The starting design was an antibody Fv modeled against a helicase associated domain-containing protein from Streptomycetaceae. The target sequence may represent just one domain.

Target: MERARRRERARSSQWTTTWASNLAAARQYAERGGHLDVPRSHVETIDGTAHTLGIFIANQRARRAGLAPERVAELTALGMRWG

Starting design: VH: QVQLQQSDAELVKPGASVKISCKASGYTFTSYFMHWVKQKPEQGLEWIGYITPYDGSTKYNEKFKGKATLTADKSSSTAYMQLNSLTSEDSAVYFCKMNQGQYWGQGTTLTVSS VL: DIVMTQSQKFMSTSLGNRVSVTCKASQNVEDFLAWFQQKPGQSPKTLIYSADRRPSGVPDRFTGSGSGTDFTLTINNVQSEDLAEYFCQQGNSGLYTFGGGTKLEIK

Numbering runs sequentially along each chain, without an antibody scheme. Heavy Phe33 lay against target Ala30, Glu31 and Leu78, while heavy Tyr50 and light Tyr96 hydrogen-bonded to target Glu31. Light Glu30, Phe32 and Asn92 gathered around target Arg32. All structures and outcomes here were computed, not measured.

## Mutant 1

Light F32Q/R53H replaced Phe32, which rested on target Tyr29, Arg32 and Gly33, and Arg53, which hydrogen-bonded to the backbone of target Asp37. The pair was predicted to worsen binding greatly. No reliable pose emerged, and either edit could have been responsible.

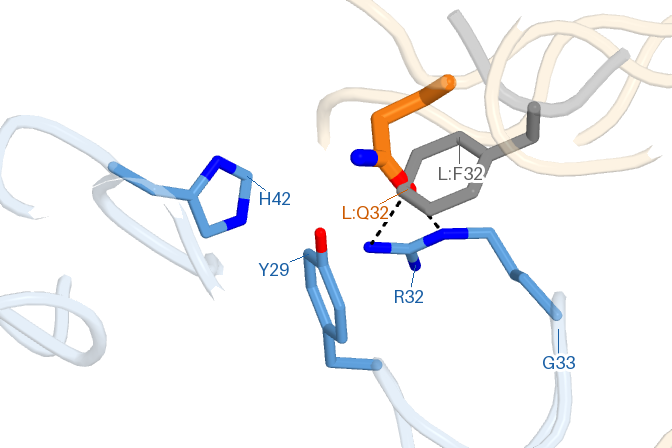
Light F32Q is shown with the old side chain gray, the new one orange, and target Tyr29, Arg32, Gly33 and His42 blue. Dashes in these pictures mark polar contacts in a single prediction; the text goes by what most predictions agree on, which may be fewer bonds.

## Mutant 2

Heavy Q100T/light F32D changed the glutamine touching target His35 and the ring against target Tyr29, Arg32 and Gly33. Modeling suggested much looser binding than in the working design. The Fv could not be placed with confidence. Aspartate may have been a poor substitute for the ring despite the nearby arginine, but its effect was not isolated.

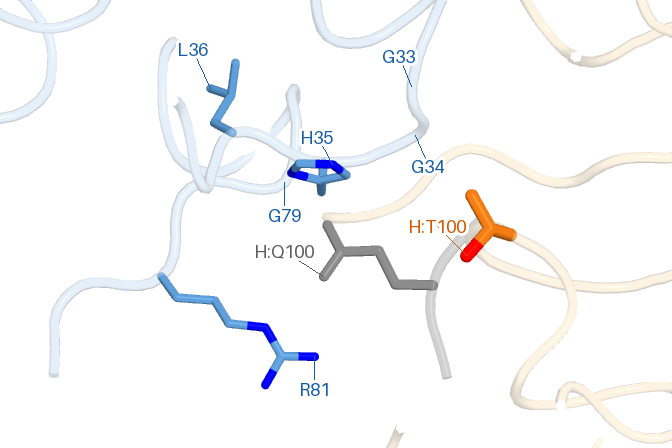
Heavy Q100T is laid onto the earlier design's pose, near target Gly34, His35 and Arg81.

## Mutant 3

Light F32Q alone removed the ring from target Tyr29, Arg32 and Gly33. Introduced into the working design, it produced a large loss in predicted binding. The pose was again uncertain, so this edit did harm even without light R53H. A flexible amide probably could not replace a broad, nonpolar face.

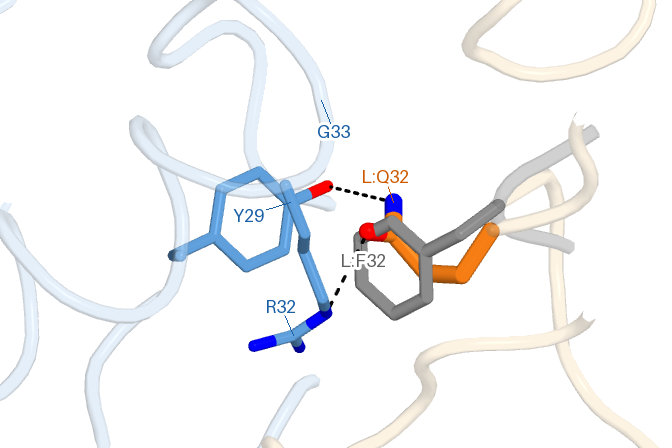
Light F32Q is shown beside target Tyr29, Arg32 and Gly33.

## Mutant 4

Light F32K put a long, positively charged side chain in place of the same ring. The mutant's predicted affinity sank far below that of the working design. No dependable pose was found. Lysine likely gave up aromatic packing and may also have repelled target Arg32.

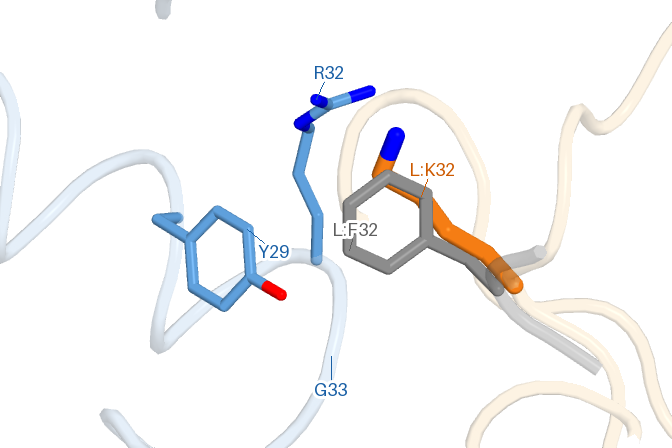
Light F32K is overlaid on the earlier design's pose, with target Tyr29, Arg32 and Gly33.

## Mutant 5

Light N92D changed an asparagine that hydrogen-bonded to target Arg32 through both backbone and side chain. The edit was predicted to worsen binding. Aspartate can pair with arginine in principle, but the model gave no trustworthy pose to show such a pairing or explain the loss.

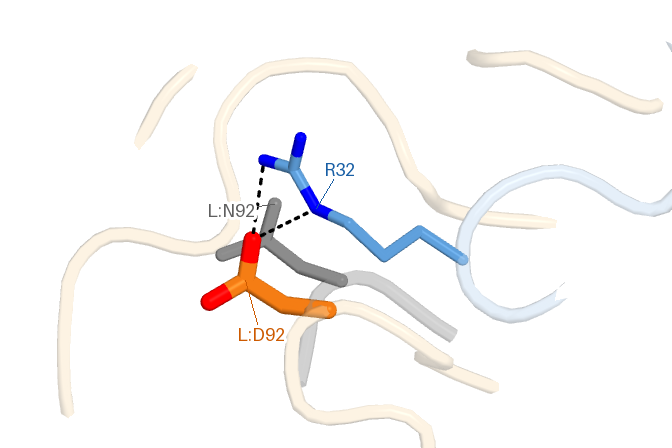
Light N92D is shown next to target Arg32.

## Mutant 6

Heavy T52Y/light F32W enlarged a threonine that grazed target Arg27 and Ala77, along with the ring on target Tyr29, Arg32 and Gly33. Modeling suggested that the pair loosened binding sharply. The complex had no settled arrangement, and either larger side chain might have fitted poorly among its neighbors.

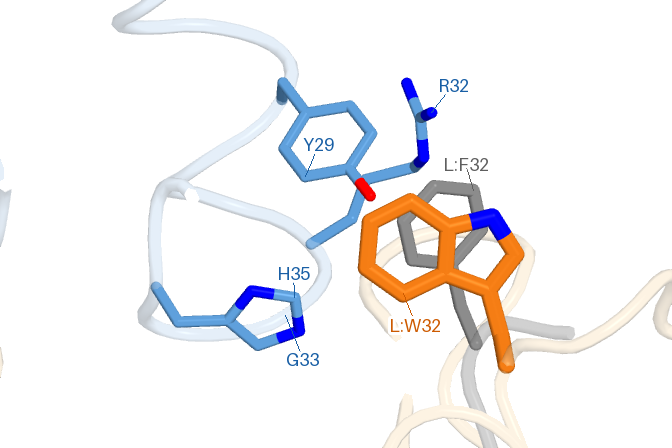
Light F32W is shown among target Tyr29, Arg32, Gly33 and His35.

## Mutant 7

Heavy T52L/light S93N changed the same threonine near target Arg27 and Ala77, plus a serine with no lasting target contact. Together they produced a gain in predicted binding, and both were carried into the working design.

Heavy Leu52 brushed target Leu78 as well as Arg27 and Ala77, while light Asn93 still made no consistent contact. Leucine may have suited the nonpolar patch formed by target Ala77 and Leu78, although neither edit was tested alone.

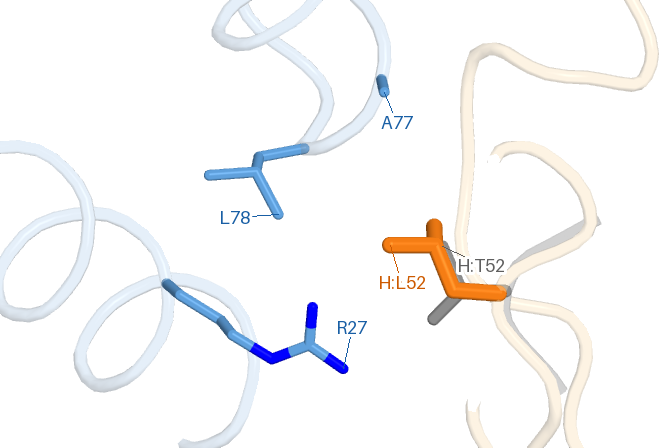
Heavy T52L is shown with target Arg27, Ala77 and Leu78.

## Mutant 8

Light F32W, now alone, enlarged the ring lying on target Tyr29, Arg32 and Gly33. Computed affinity fell far below that of the new working design. No reliable pose remained. Aromatic character was apparently not enough in these surroundings, where ring size and shape may also have mattered.

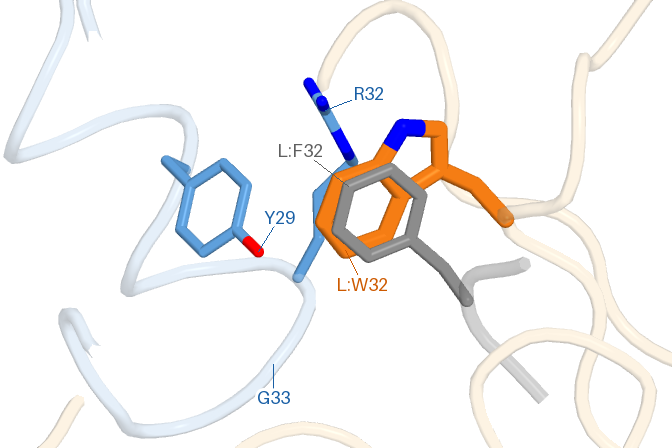
Light F32W is shown against target Tyr29, Arg32 and Gly33.

## Mutant 9

Light N92H swapped the amide bonded to target Arg32 for an imidazole. The edit was predicted to weaken binding. Histidine kept both the backbone and side-chain hydrogen bonds to that arginine, so the contacts did not explain the decline.

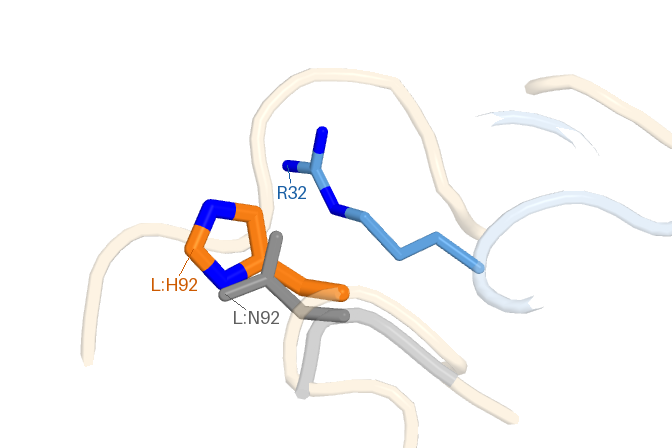
Light N92H is shown beside target Arg32.

## Mutant 10

Light F32W/N92H altered both the ring that packed against target Arg32 and the asparagine that hydrogen-bonded to it. Modeling suggested far looser binding than in the working design. The pose was unresolved. Each edit had been unfavorable separately, and neither compensated for the other.

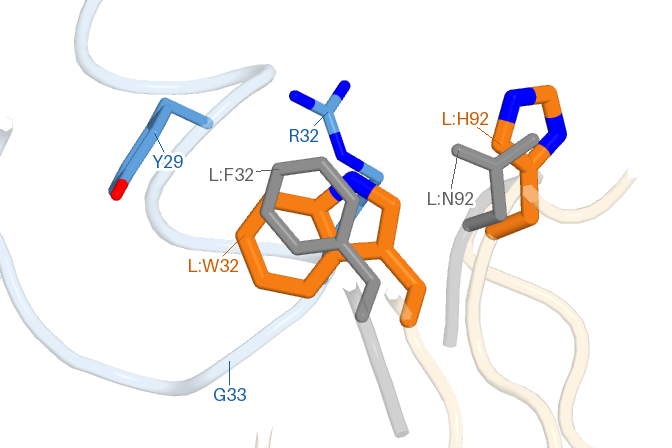
Light F32W/N92H is shown with target Tyr29, Arg32 and Gly33.

## Mutant 11

Light N92Y put a bulky phenol where asparagine had bonded to target Arg32. In the working design, it produced a steep loss in predicted binding. The Fv had no convincing placement, perhaps because tyrosine could not reproduce the compact amide's hydrogen-bond geometry.

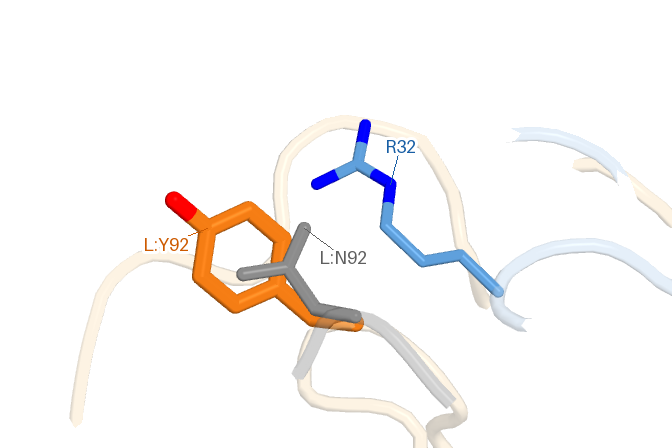
Light N92Y is shown near target Arg32.

## Mutant 12

Heavy S31Y/light N92Y introduced a tyrosine on each chain. Heavy Ser31 touched target Thr76 and shared a backbone hydrogen bond with target Gly79, while light Asn92 held target Arg32. Predicted affinity dropped far below that of the working design.

Heavy Tyr31 preserved the serine's contacts. Light Tyr92 kept the backbone bond to target Arg32 but traded the side-chain bond for packing, and light Tyr96 stopped packing against target Glu31. Given mutant 11, the light edit was probably enough to account for the loss.

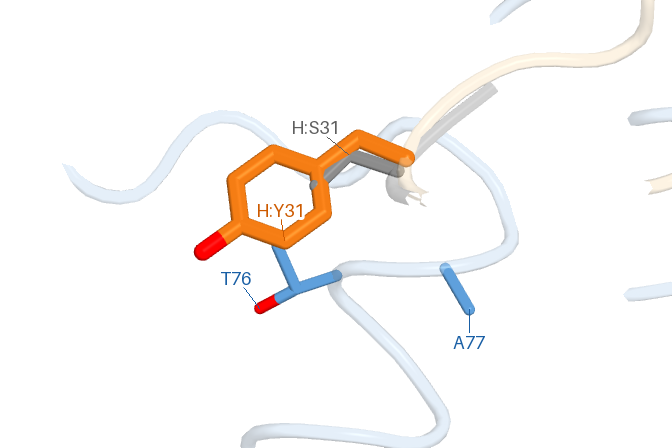
Heavy S31Y is shown alongside target Thr76 and Ala77.

## Mutant 13

Light F32W/G91S enlarged the ring on target Tyr29, Arg32 and Gly33 and added a side chain to a glycine that only skimmed target Glu31 and Arg32. The pair was predicted to improve binding, and both edits joined the working design.

Light Trp32 lay against target Tyr29 and Arg32, while light Ser91 packed against that arginine and hydrogen-bonded to its backbone. Heavy Tyr50 gained a hydrogen bond to target Arg27, and heavy Lys59 a salt bridge to target Glu31. In exchange, heavy Ser31 lost its contacts with target Thr76 and Gly79, and light Glu30 its salt bridge to target Arg32.

Only the serine distinguished this mutant from mutant 8. Its hydrogen bond may have anchored a shifted pose that accommodated tryptophan. Whether it would have helped alongside light Phe32 was not tested.

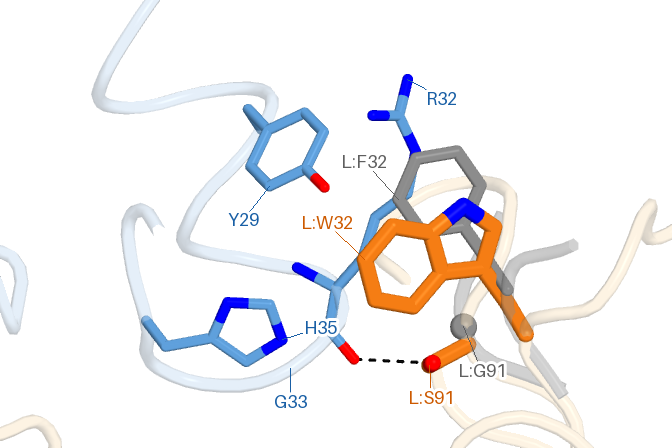
Light F32W/G91S is shown with target Tyr29, Arg32, Gly33 and His35.

## Mutant 14

Light S91Q lengthened the residue that now touched target Arg32 and bonded to its backbone. Modeling suggested that this loosened binding severely. No credible pose was found. Glutamine can also form hydrogen bonds, but was probably too long for a space that had accepted glycine and serine.

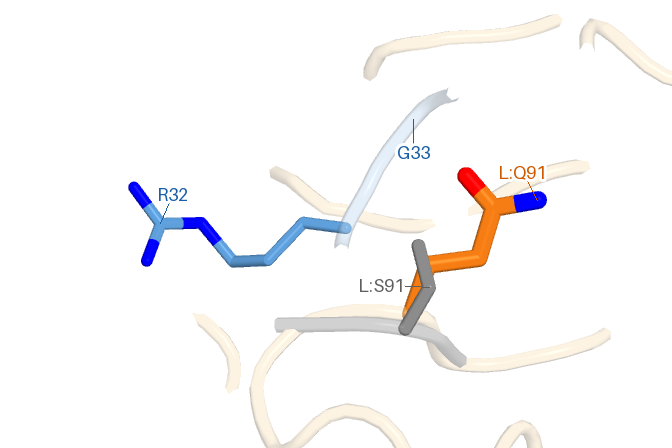
Light S91Q is shown beside target Arg32 and Gly33.

## Mutant 15

Heavy Y54H/light G94K replaced a tyrosine lying along target Ala73, Glu74 and Ala77 and a glycine in faint contact with target Glu31. The edits produced a loss in predicted binding.

Heavy His54 still met both alanines but no longer packed against target Glu74. Light Lys94 found no stable partner, despite the nearby target Glu31. Reduced coverage of the target helix may have contributed, though the edits were not separated.

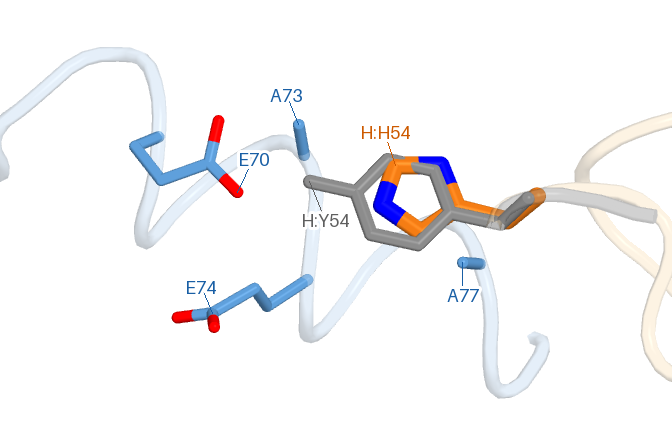
Heavy Y54H is shown with target Glu70, Ala73, Glu74 and Ala77.

## Mutant 16

Light Y96P removed a tyrosine that hydrogen-bonded to the backbone of target Glu31 and Arg32. The mutant's expected affinity sank below that of the working design. Proline made no persistent target contact, and light Asn92 lost its backbone bond to target Arg32. The missing hydroxyl likely mattered, and proline may also have reshaped the loop.

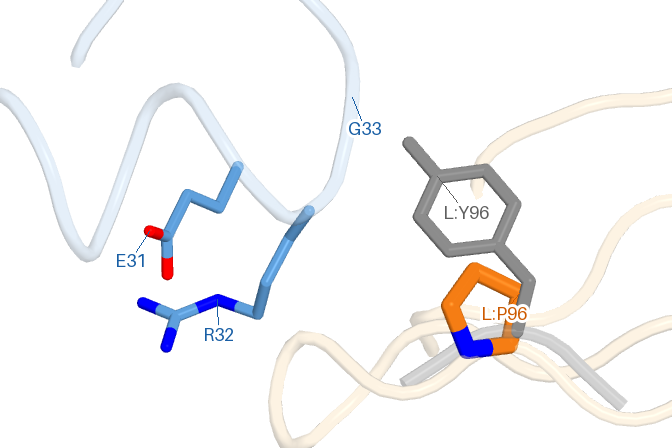
Light Y96P is shown near target Glu31, Arg32 and Gly33.

## Mutant 17

Heavy F33V/light G94H replaced the ring seated on target Ala30, Glu31 and Leu78 and the glycine that grazed target Glu31. The combination was predicted to worsen binding greatly. The pose became uncertain. Valine may have been too short to bridge the target's helices, or histidine may have crowded the interface.

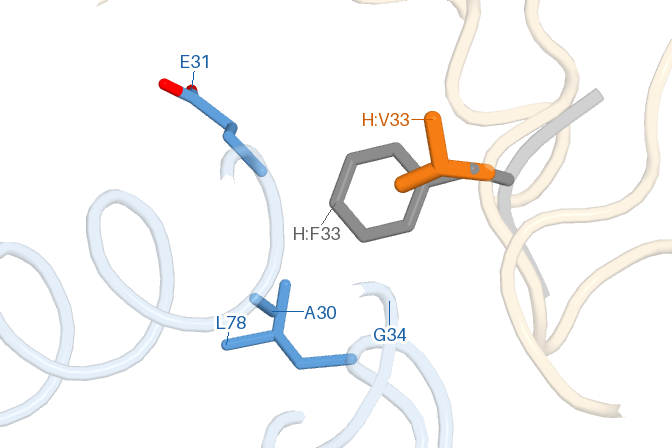
Heavy F33V is shown among target Ala30, Glu31, Gly34 and Leu78.

## Mutant 18

Heavy Y32G removed the side chain of a tyrosine that scarcely reached target Ala77. The modeled complex suggested tighter binding, and the edit was kept. Heavy Gly32 formed a backbone-to-backbone hydrogen bond with target Ala77. Less bulk and greater flexibility probably let the loop approach the helix more closely.

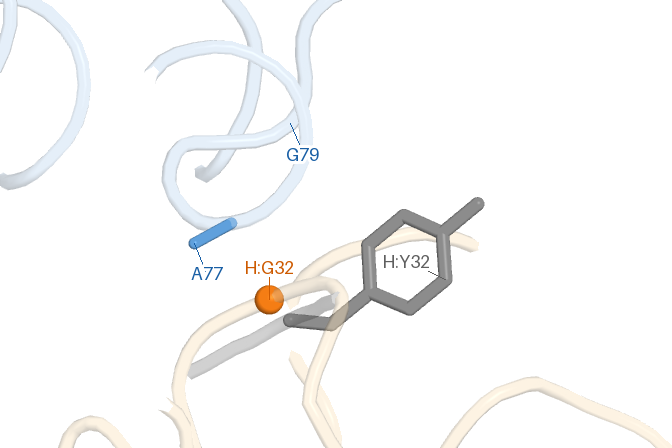
Heavy Y32G is shown next to target Ala77 and Gly79.

## The final design

Mutant 18 was the best design overall, carrying heavy Y32G/T52L and light F32W/G91S/S93N. Its predicted binding was far better than that of the starting design, and its interface was modeled with confidence.

Final design: VH: QVQLQQSDAELVKPGASVKISCKASGYTFTSGFMHWVKQKPEQGLEWIGYILPYDGSTKYNEKFKGKATLTADKSSSTAYMQLNSLTSEDSAVYFCKMNQGQYWGQGTTLTVSS VL: DIVMTQSQKFMSTSLGNRVSVTCKASQNVEDWLAWFQQKPGQSPKTLIYSADRRPSGVPDRFTGSGSGTDFTLTINNVQSEDLAEYFCQQSNNGLYTFGGGTKLEIK

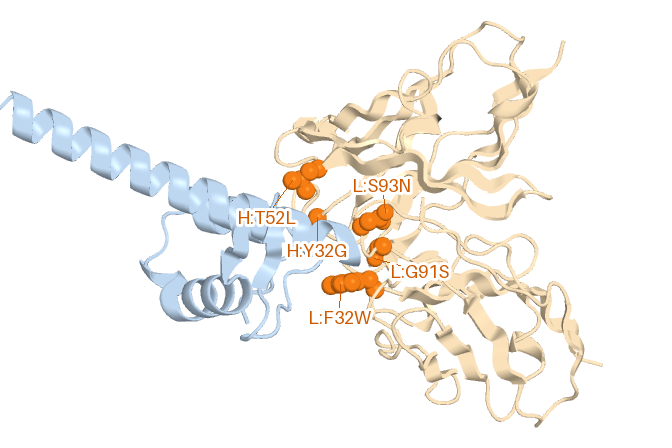
The whole final complex is shown with the target pale blue, the binder pale orange, and side chains that differ from the start as orange spheres.

## What the target wanted

Around target Arg32, the predictions favored an aromatic face at light position 32 and a small neighbor at light position 91. Tryptophan with serine did best, and light Ser91 and Tyr96 both offered hydroxyls to the target backbone. At light position 92, asparagine was preferred over aspartate, histidine and tyrosine.

On the heavy chain, the favored design used the rings of Phe33 and Tyr54 to cover the target helices, with nonpolar Leu52 nearby, Gly32 bonding to the backbone of target Ala77, and Asn99 resting on target Gly34. Complementary charges and hydroxyls met the charged residues: heavy Asp55 and Ser57 held target Arg27, heavy Lys59 paired with target Glu31, and heavy Tyr50 bonded to both.

The predictions argued against glutamine or charged residues at light position 32, tryptophan there without light Ser91, a long side chain at light position 91, and proline at light position 96. Shrinking heavy Phe33 or Tyr54 also looked unfavorable, although that evidence came only from paired edits.